A binder for this site must deal with exposed hydrocarbon, clustered charges and backbone hydrogen-bonding groups all at once. Covering hydrocarbon releases water, but covering a polar group is costly unless the binder supplies a partner. The target is a bacterial Clp ATPase C-terminal domain-containing protein, and the binder is a nanobody.

Target: MLKEQLREIGKIQVSMLAKRLEDKNMDLALSDAALDFLAEVGYDPVYGARPLKRAIQKELETKIAKAILRGEFHNGDTIFVDVELERLSFKKAG

Starting binder: QVQLVESGGGLVQPGGSLRLSCVDSRSLFIFAPRNWYRQAPGKERELVAALGSGGRTRYADSVKGRFTISRDNAKNTVYLQMRDLKPEDTAVYYCNLVAPSEDEPNPWGQGTQVTVSS

Folding the sequences together gives this model.
Amino acid sequence: MLKEQLREIGKIQVSMLAKRLEDKNMDLALSDAALDFLAEVGYDPVYGARPLKRAIQKELETKIAKAILRGEFHNGDTIFVDVELERLSFKKAG
Amino acid sequence: QVQLVESGGGLVQPGGSLRLSCVDSRSLFIFAPRNWYRQAPGKERELVAALGSGGRTRYADSVKGRFTISRDNAKNTVYLQMRDLKPEDTAVYYCNLVAPSEDEPNPWGQGTQVTVSS
């Protein structure tokens, strides 16, 4: 129950990121494992799901922005986000 | 490998409507862009409608105003609502999404046949 609620809240937050990426002519794909990772990192027993927005900013938005600046992603790309070696991975779609 | 299943095709009269469905039965990725393509006999496969991860839509000029692409995230399903169908819309319709890695592109499915004739 709580895990499903966190996942739904996370989907809403990630959809906002997905819309901003579309303004840059990029798309986002998020695996189930990546959503679970974000929900786990963004959950606090005292504050519940409140830190989830900050976790998504830190774990997704900022890391994607840095990768774009490094030239790893360009206009027209889809950014695939999954979990590898207990951290988020970011790959360009073919 | 992502497995997409197209359905909802059929035989309709000109001016009729159909709604195609594209189901990701394995539910491996959320928000992934999904596109509808079609291929008529003797022609190359062409993009019909595109749905981006943030909900942006694009349409081929030949279907703009008549076709609507949409997504139901709860069902992992993308729809193509086709209205005011014309004989020129007769084709096999395919759904596809960008592969999760550059090394393993998604193969095309069997598609769903749409036939518009009087």

All structures here are predicted, and every outcome is computed from them rather than measured. Numbering runs sequentially along each chain, without an antibody scheme. Target residues are always labelled as such; the rest are the binder's.

Initially, CDR1 lies against a target strand and neighbouring helices, while CDR2 meets acidic side chains. Each mutant is made from, and compared with, the best design so far, called the baseline.

Let's talk about I30L/G55F. In CDR1, I30 rests on target L35 and pairs its backbone with target L30; in CDR2, the G55 backbone hydrogen-bonds to target E22. Predicted binding is essentially unchanged, so the baseline stays. Both backbone bonds survive and the leucine adds packing on target K11 and L30, but the phenyl ring finds nothing to lean on.

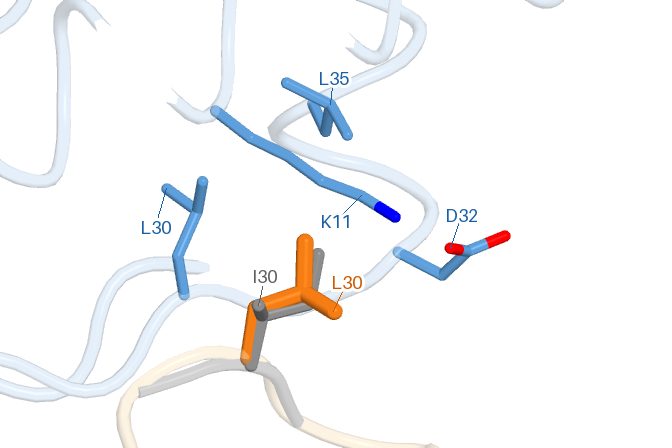
I30L beside target K11, L30, D32 and L35, with the old side chain gray, the new one orange and target residues blue. Dashes in these pictures mark polar contacts in a single prediction; the text counts only contacts that most of the models share.

Under L28H/G54H/S101H, three residues become histidine: L28, which grazes target L30, S31 and D32; G54, backbone-bonded to target E22; and CDR3's S101, which brushes target G94. Predicted affinity moves downward. Yet H28 pairs its backbone with target D32, H54 bonds to target S15 and packs along that helix, and H101 meets target K91. These gains leave the decline unexplained.

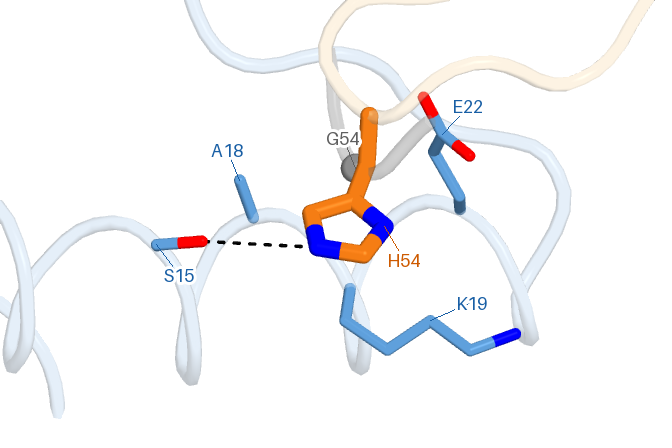
G54H with target S15, A18, K19 and E22.

Next we check R56T/P100I in silico. R56 packs on and hydrogen-bonds to target E22 and forms a salt bridge with target D23; P100 has no lasting contact. It looks like a downgrade. T56 still bonds to target E22, and I100 only skims target F80 and A93. Losing a long, positive side chain beside two carboxylates is a plausible cause.

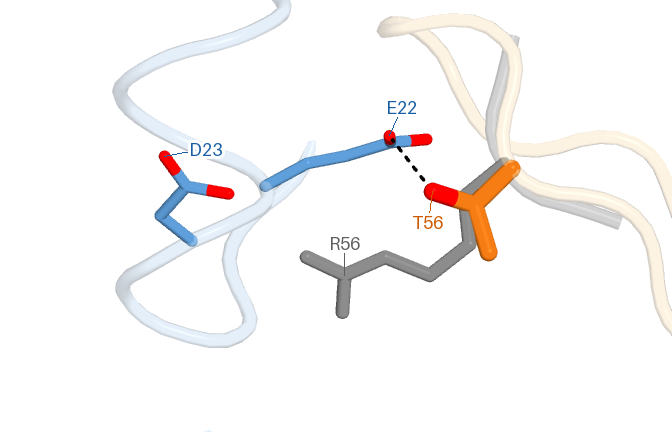
R56T with target E22 and D23.

Consider S53R/A99L. S53 nestles against target D27 and L28, hydrogen-bonding to both and to target E22, while A99 just reaches target A93. The pair is predicted to hurt binding badly. No reliable complex emerges; arginine may be too large for the serine's niche, though A99L could contribute.

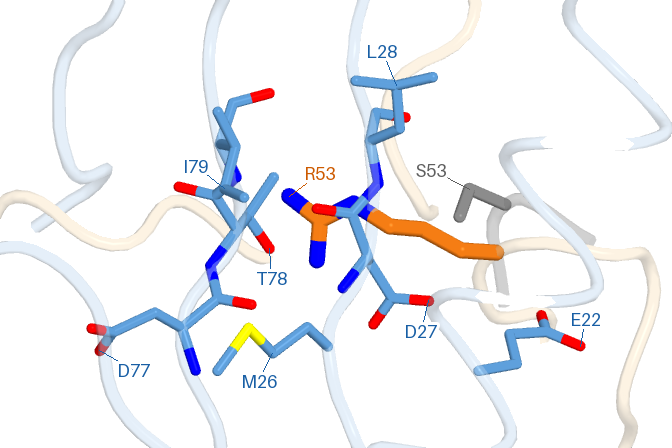
S53R laid onto the baseline's pose, near target E22, D27 and L28.

With G52N/R56Y, we replace a glycine lightly touching target E22 and D27, and the arginine engaging target E22 and D23. Computed affinity falls sharply. The model cannot place this binder with confidence, so crowding at 52 and lost charge at 56 remain conjectures.

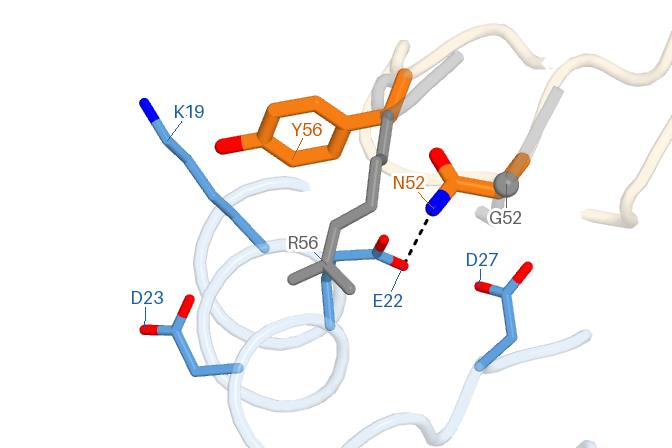
G52N/R56Y with target K19, E22, D23 and D27.

Now for F29Y/I30W. F29 lies across target A29, L30, S31 and F80, and I30 sits on target L35. In silico this is an upgrade, and it becomes the baseline. Y29 keeps target S31 and F80. W30 retains its predecessor's contacts, packs on target K11 and hydrogen-bonds to target D32. Indole offers both a broad face and an NH donor, which may suit this mixed surface, but the two substitutions share the credit.

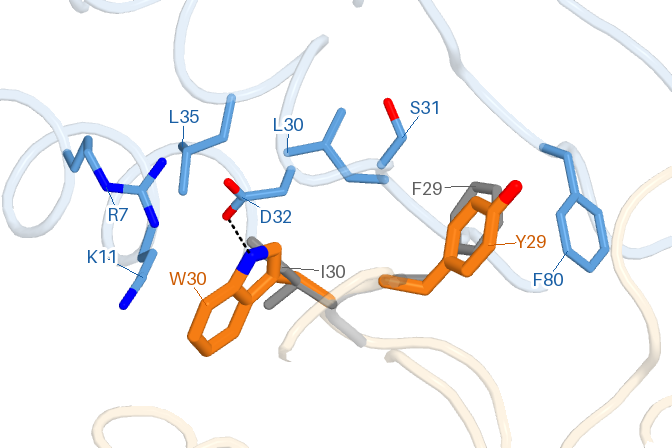
F29Y/I30W with target K11, L30, D32, L35 and F80.

Take G52S/S53G, which shifts a serine back one place. G52 skims target D27, and S53 grips target D27 and L28. The swap is predicted to weaken binding greatly. S52 bonds to target E22 and CDR1 gains packing, but G53 keeps only a backbone bond to target D27. The hydroxyl apparently cannot do the same job from next door.

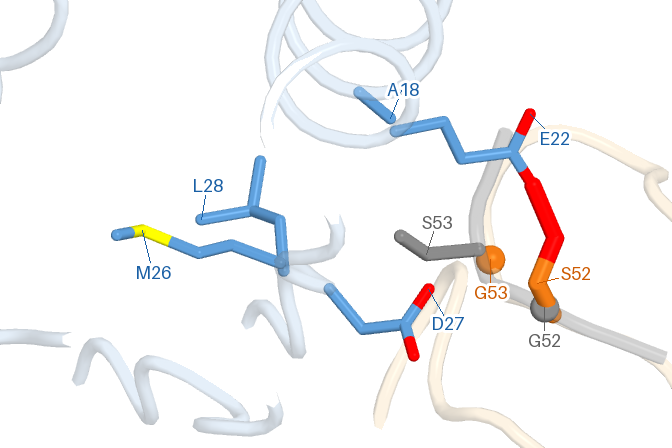
G52S/S53G with target E22, D27 and L28.

Under S27Y/Y29D, we give up S27's light touch on target D32 and Y29's packing on target S31 and F80. Modelled affinity drops steeply. Y27 finds no stable partner, D29 merely grazes target D32, and L28 and W30 lose their hydrogen bonds to the target. Trading a ring for a carboxylate near another acid probably unseats the loop.

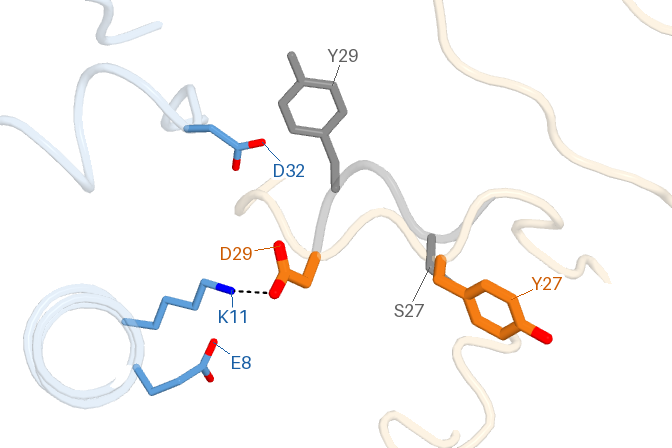
S27Y/Y29D near target E8, K11 and D32, with the old binder laid onto the new pose.

We next check S53K/R56P, replacing the serine held by target D27 and L28 and the arginine lying on target E22. It looks like a major downgrade in silico. No trustworthy pose is found. Lysine may overfill the niche, while proline lacks a backbone NH and constrains the loop.

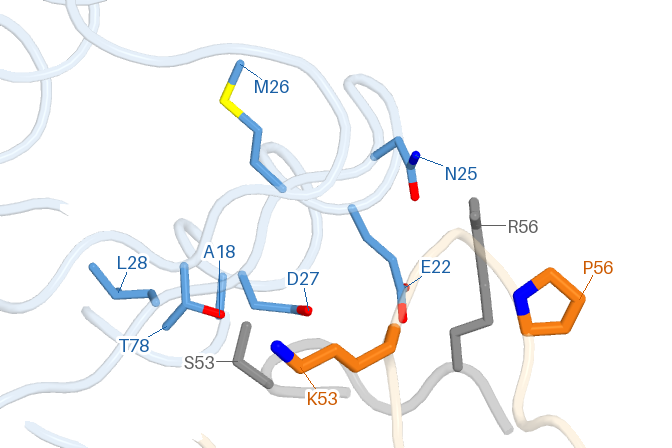
S53K/R56P laid onto the baseline's pose, near target E22, D27 and L28.

Let's turn to S27E/S53L, again at the serines beside target D32 and target D27, respectively. This is predicted to hurt binding. E27 stays peripheral, L53 manages only a backbone bond to target E22, and the binder shifts, rearranging CDR1's contacts. Leucine cannot replace a hydroxyl's hydrogen bonds, which may explain the movement.

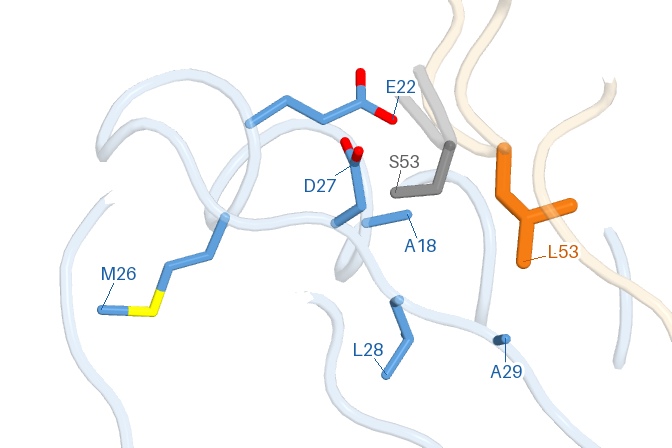
S53L with target E22, D27 and L28.

In L28F/Y29P/S101H, the outgoing L28 pairs its backbone with target D32, Y29 covers target S31 and F80, and S101 brushes target K92. Predicted affinity declines. F28 loses the backbone bond, P29 keeps only target F80, and H101 makes glancing contacts. A looser CDR1 likely outweighs small gains elsewhere.

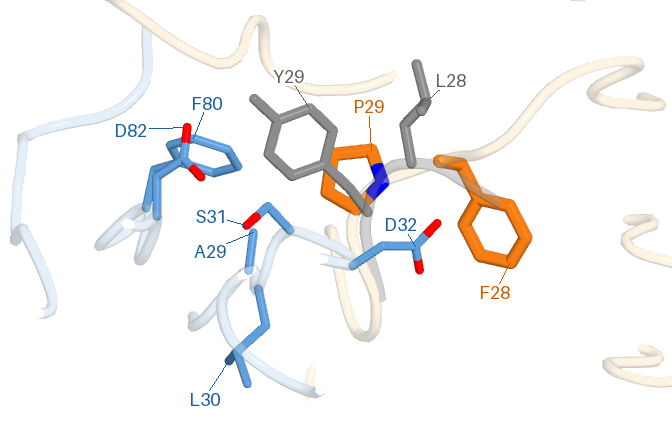
L28F/Y29P with target S31, D32 and F80.

Our next check is G52E/S53Y, at the two small residues facing target D27. The computed result is a severe downgrade. There is no dependable pose to inspect, but added bulk, with a new acid beside the target's acids, is a reasonable suspect.

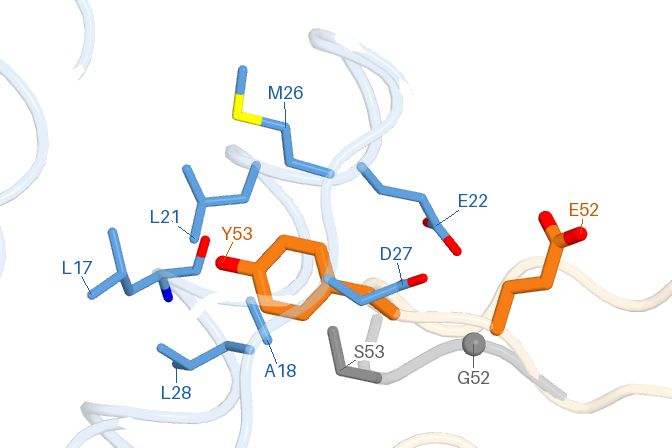
G52E/S53Y laid onto the baseline's pose, near target E22, D27 and L28.

Consider S27N/G54N. S27 grazes target D32, and G54 lightly touches target A18, K19, E22 and D27. The pair is predicted to weaken binding. N27 changes little. N54 packs on target E22 and bonds to the backbone of target M26, but R56 loses part of its hold on target E22, and Y29 leaves target S31. A side chain at 54 may disturb a turn that suits glycine.

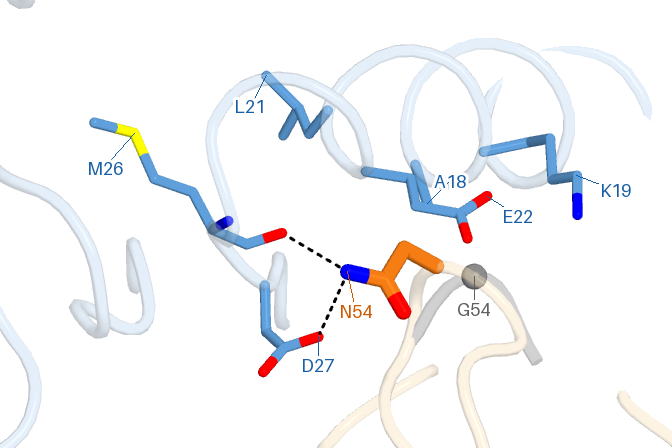
G54N with target A18, K19, E22 and M26.

Under Y29N/R56I/E102Y, we alter the ring on target S31 and F80, the arginine on target E22, and a CDR3 glutamate salt-bridged to target K91. Predicted affinity plunges. I56 keeps some hold on target E22 and Y102 bonds to target D82, but N29 makes only faint contact, and L28 and W30 lose their backbone pairing. The resemblance to the Y29D mutant suggests that the ring steadies CDR1.

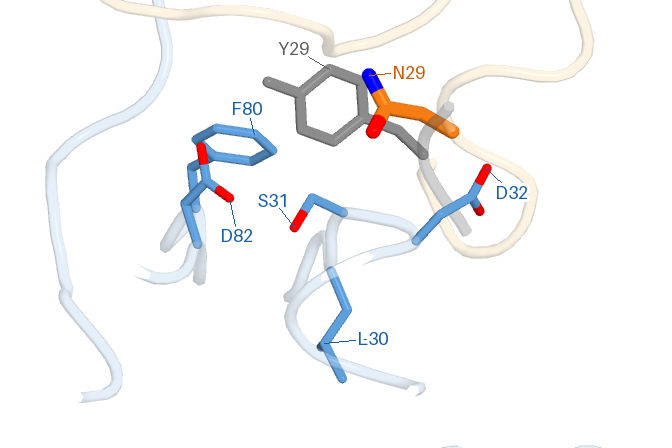
Y29N with target S31, D32 and F80.

Now we check Y29A/P33G. Y29 packs on target S31 and F80, and P33 on target D27 and T78. In silico it looks much worse. The binder has no convincing placement, perhaps because both packing surfaces shrink while glycine loosens the loop.

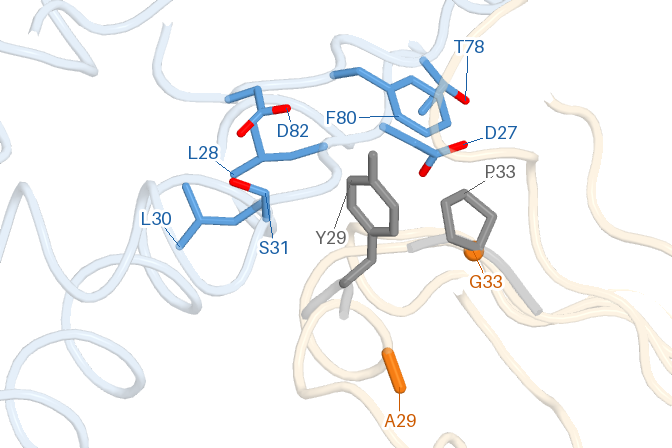
Y29A/P33G laid onto the baseline's pose, near target D27, T78 and F80.

Let's talk about V98G/N106D in CDR3. V98 skims target T78 and A93, and N106 has no regular partner. The pair is predicted to help binding and is carried forward. Neither new residue holds the target. Instead, A99 settles on target T78 and F80 as P100 leaves the latter, and Y29 gains target A29. The benefit seems indirect, possibly a reshaped loop.

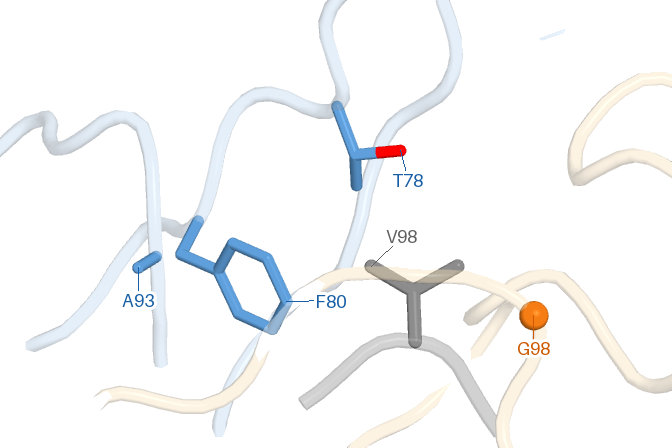
V98G with target T78, F80 and A93.

With L28D/R56Y/E102S, the positions in play are L28, backbone-paired with target D32; R56, on target E22; and E102, now packed on target A93 and G94 and backbone-bonded to the latter. Modelled affinity moves far downward. D28 keeps its bond but brings an acid near target D32, Y56 retains only a backbone bond, and S102 disengages. Any of these could contribute.

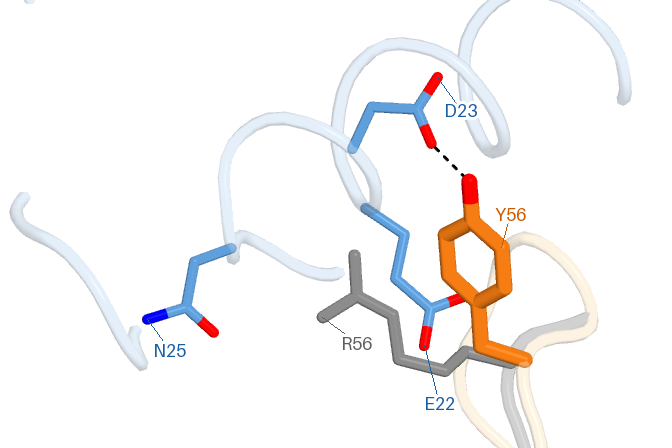
R56Y with target E22, D23 and N25.

We then check S27N/R34M/E102K. S27 brushes target D32, R34 has no consistent contact, and E102 holds target A93 and G94. It looks like an upgrade in silico and becomes the baseline. The new side chains touch the target faintly or not at all, but L97 now packs on target F80, and P100 takes over the backbone bond to target G94. CDR3 may sit better, though no single substitution can be credited.

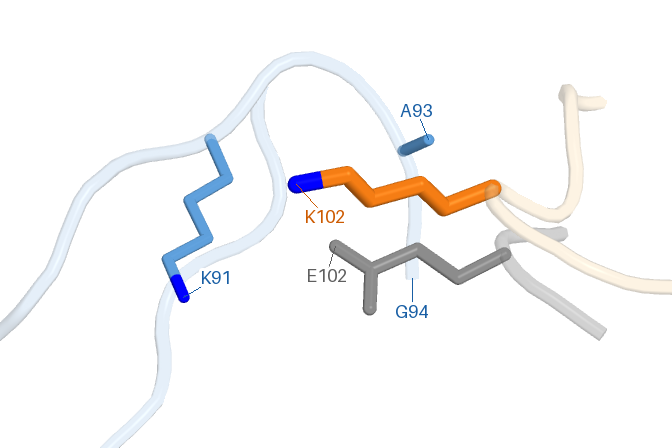
E102K with target K91, A93 and G94.

Consider Y29S/G52R. Y29 rests on target A29 and F80, while G52 grazes target D27. The predicted harm to binding is large. R52 forms a salt bridge with target D27 and bonds to target N25, but S53 loses a hydrogen bond to that aspartate. S29 scarcely makes contact, and L28 loses its backbone pairing. New charge pairs apparently do not repay these losses.

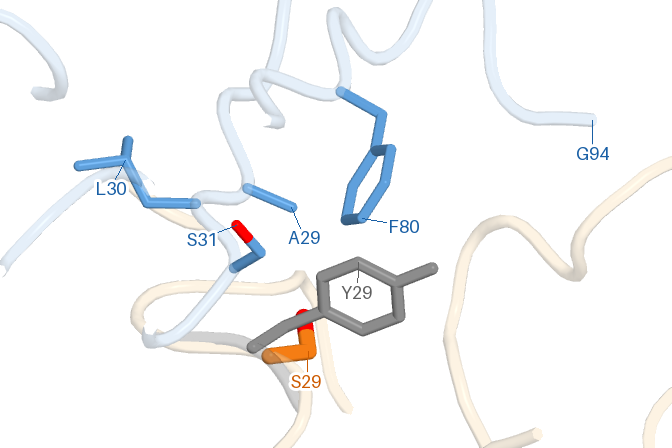
Y29S with target A29, L30, S31 and F80.

The best design overall carries S27N/F29Y/I30W/R34M/V98G/E102K/N106D. It is predicted to bind far better than the starting nanobody, with a confidently modelled interface.

Final binder: QVQLVESGGGLVQPGGSLRLSCVDSRNLYWFAPMNWYRQAPGKERELVAALGSGGRTRYADSVKGRFTISRDNAKNTVYLQMRDLKPEDTAVYYCNLGAPSKDEPDPWGQGTQVTVSS

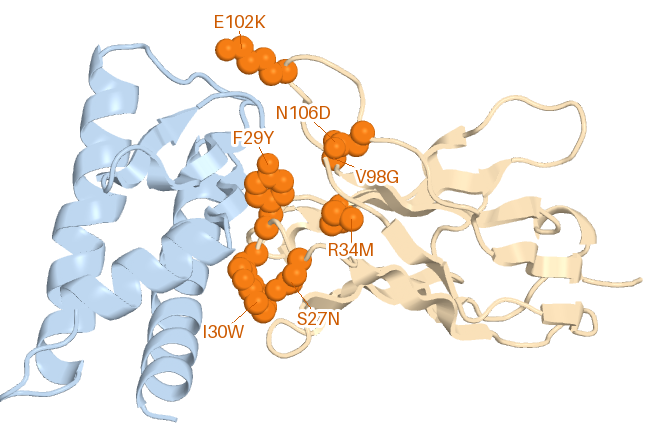
The final complex, with the target pale blue, the binder pale orange and side chains that differ from the start as orange spheres.

What does this target want? Since substitutions always came in groups, the rules are inferences. In CDR1, the predictions favor an aromatic ring at 29 over target A29 and F80, and a large hydrophobic residue at 30, with tryptophan reaching target K11, L35 and D32. Backbone bonds from L28 to target D32 and from W30 to target L30 accompany this packing. F31, never varied, rests on the helix bearing target K11, V14 and S15, while P33 covers target D27 and T78.

In CDR2, they favor glycine at 52 and 54, a small hydrogen-bonding serine at 53 against target D27 and L28, and arginine at 56 along target E22. In CDR3, they favor a loop that lays L97 and A99 on target F80 and offers backbone to target G94.

They disfavor small or nonaromatic residues at 29, added bulk from 52 through 54, and replacing S53 or R56, even when the mutant picks up new contacts.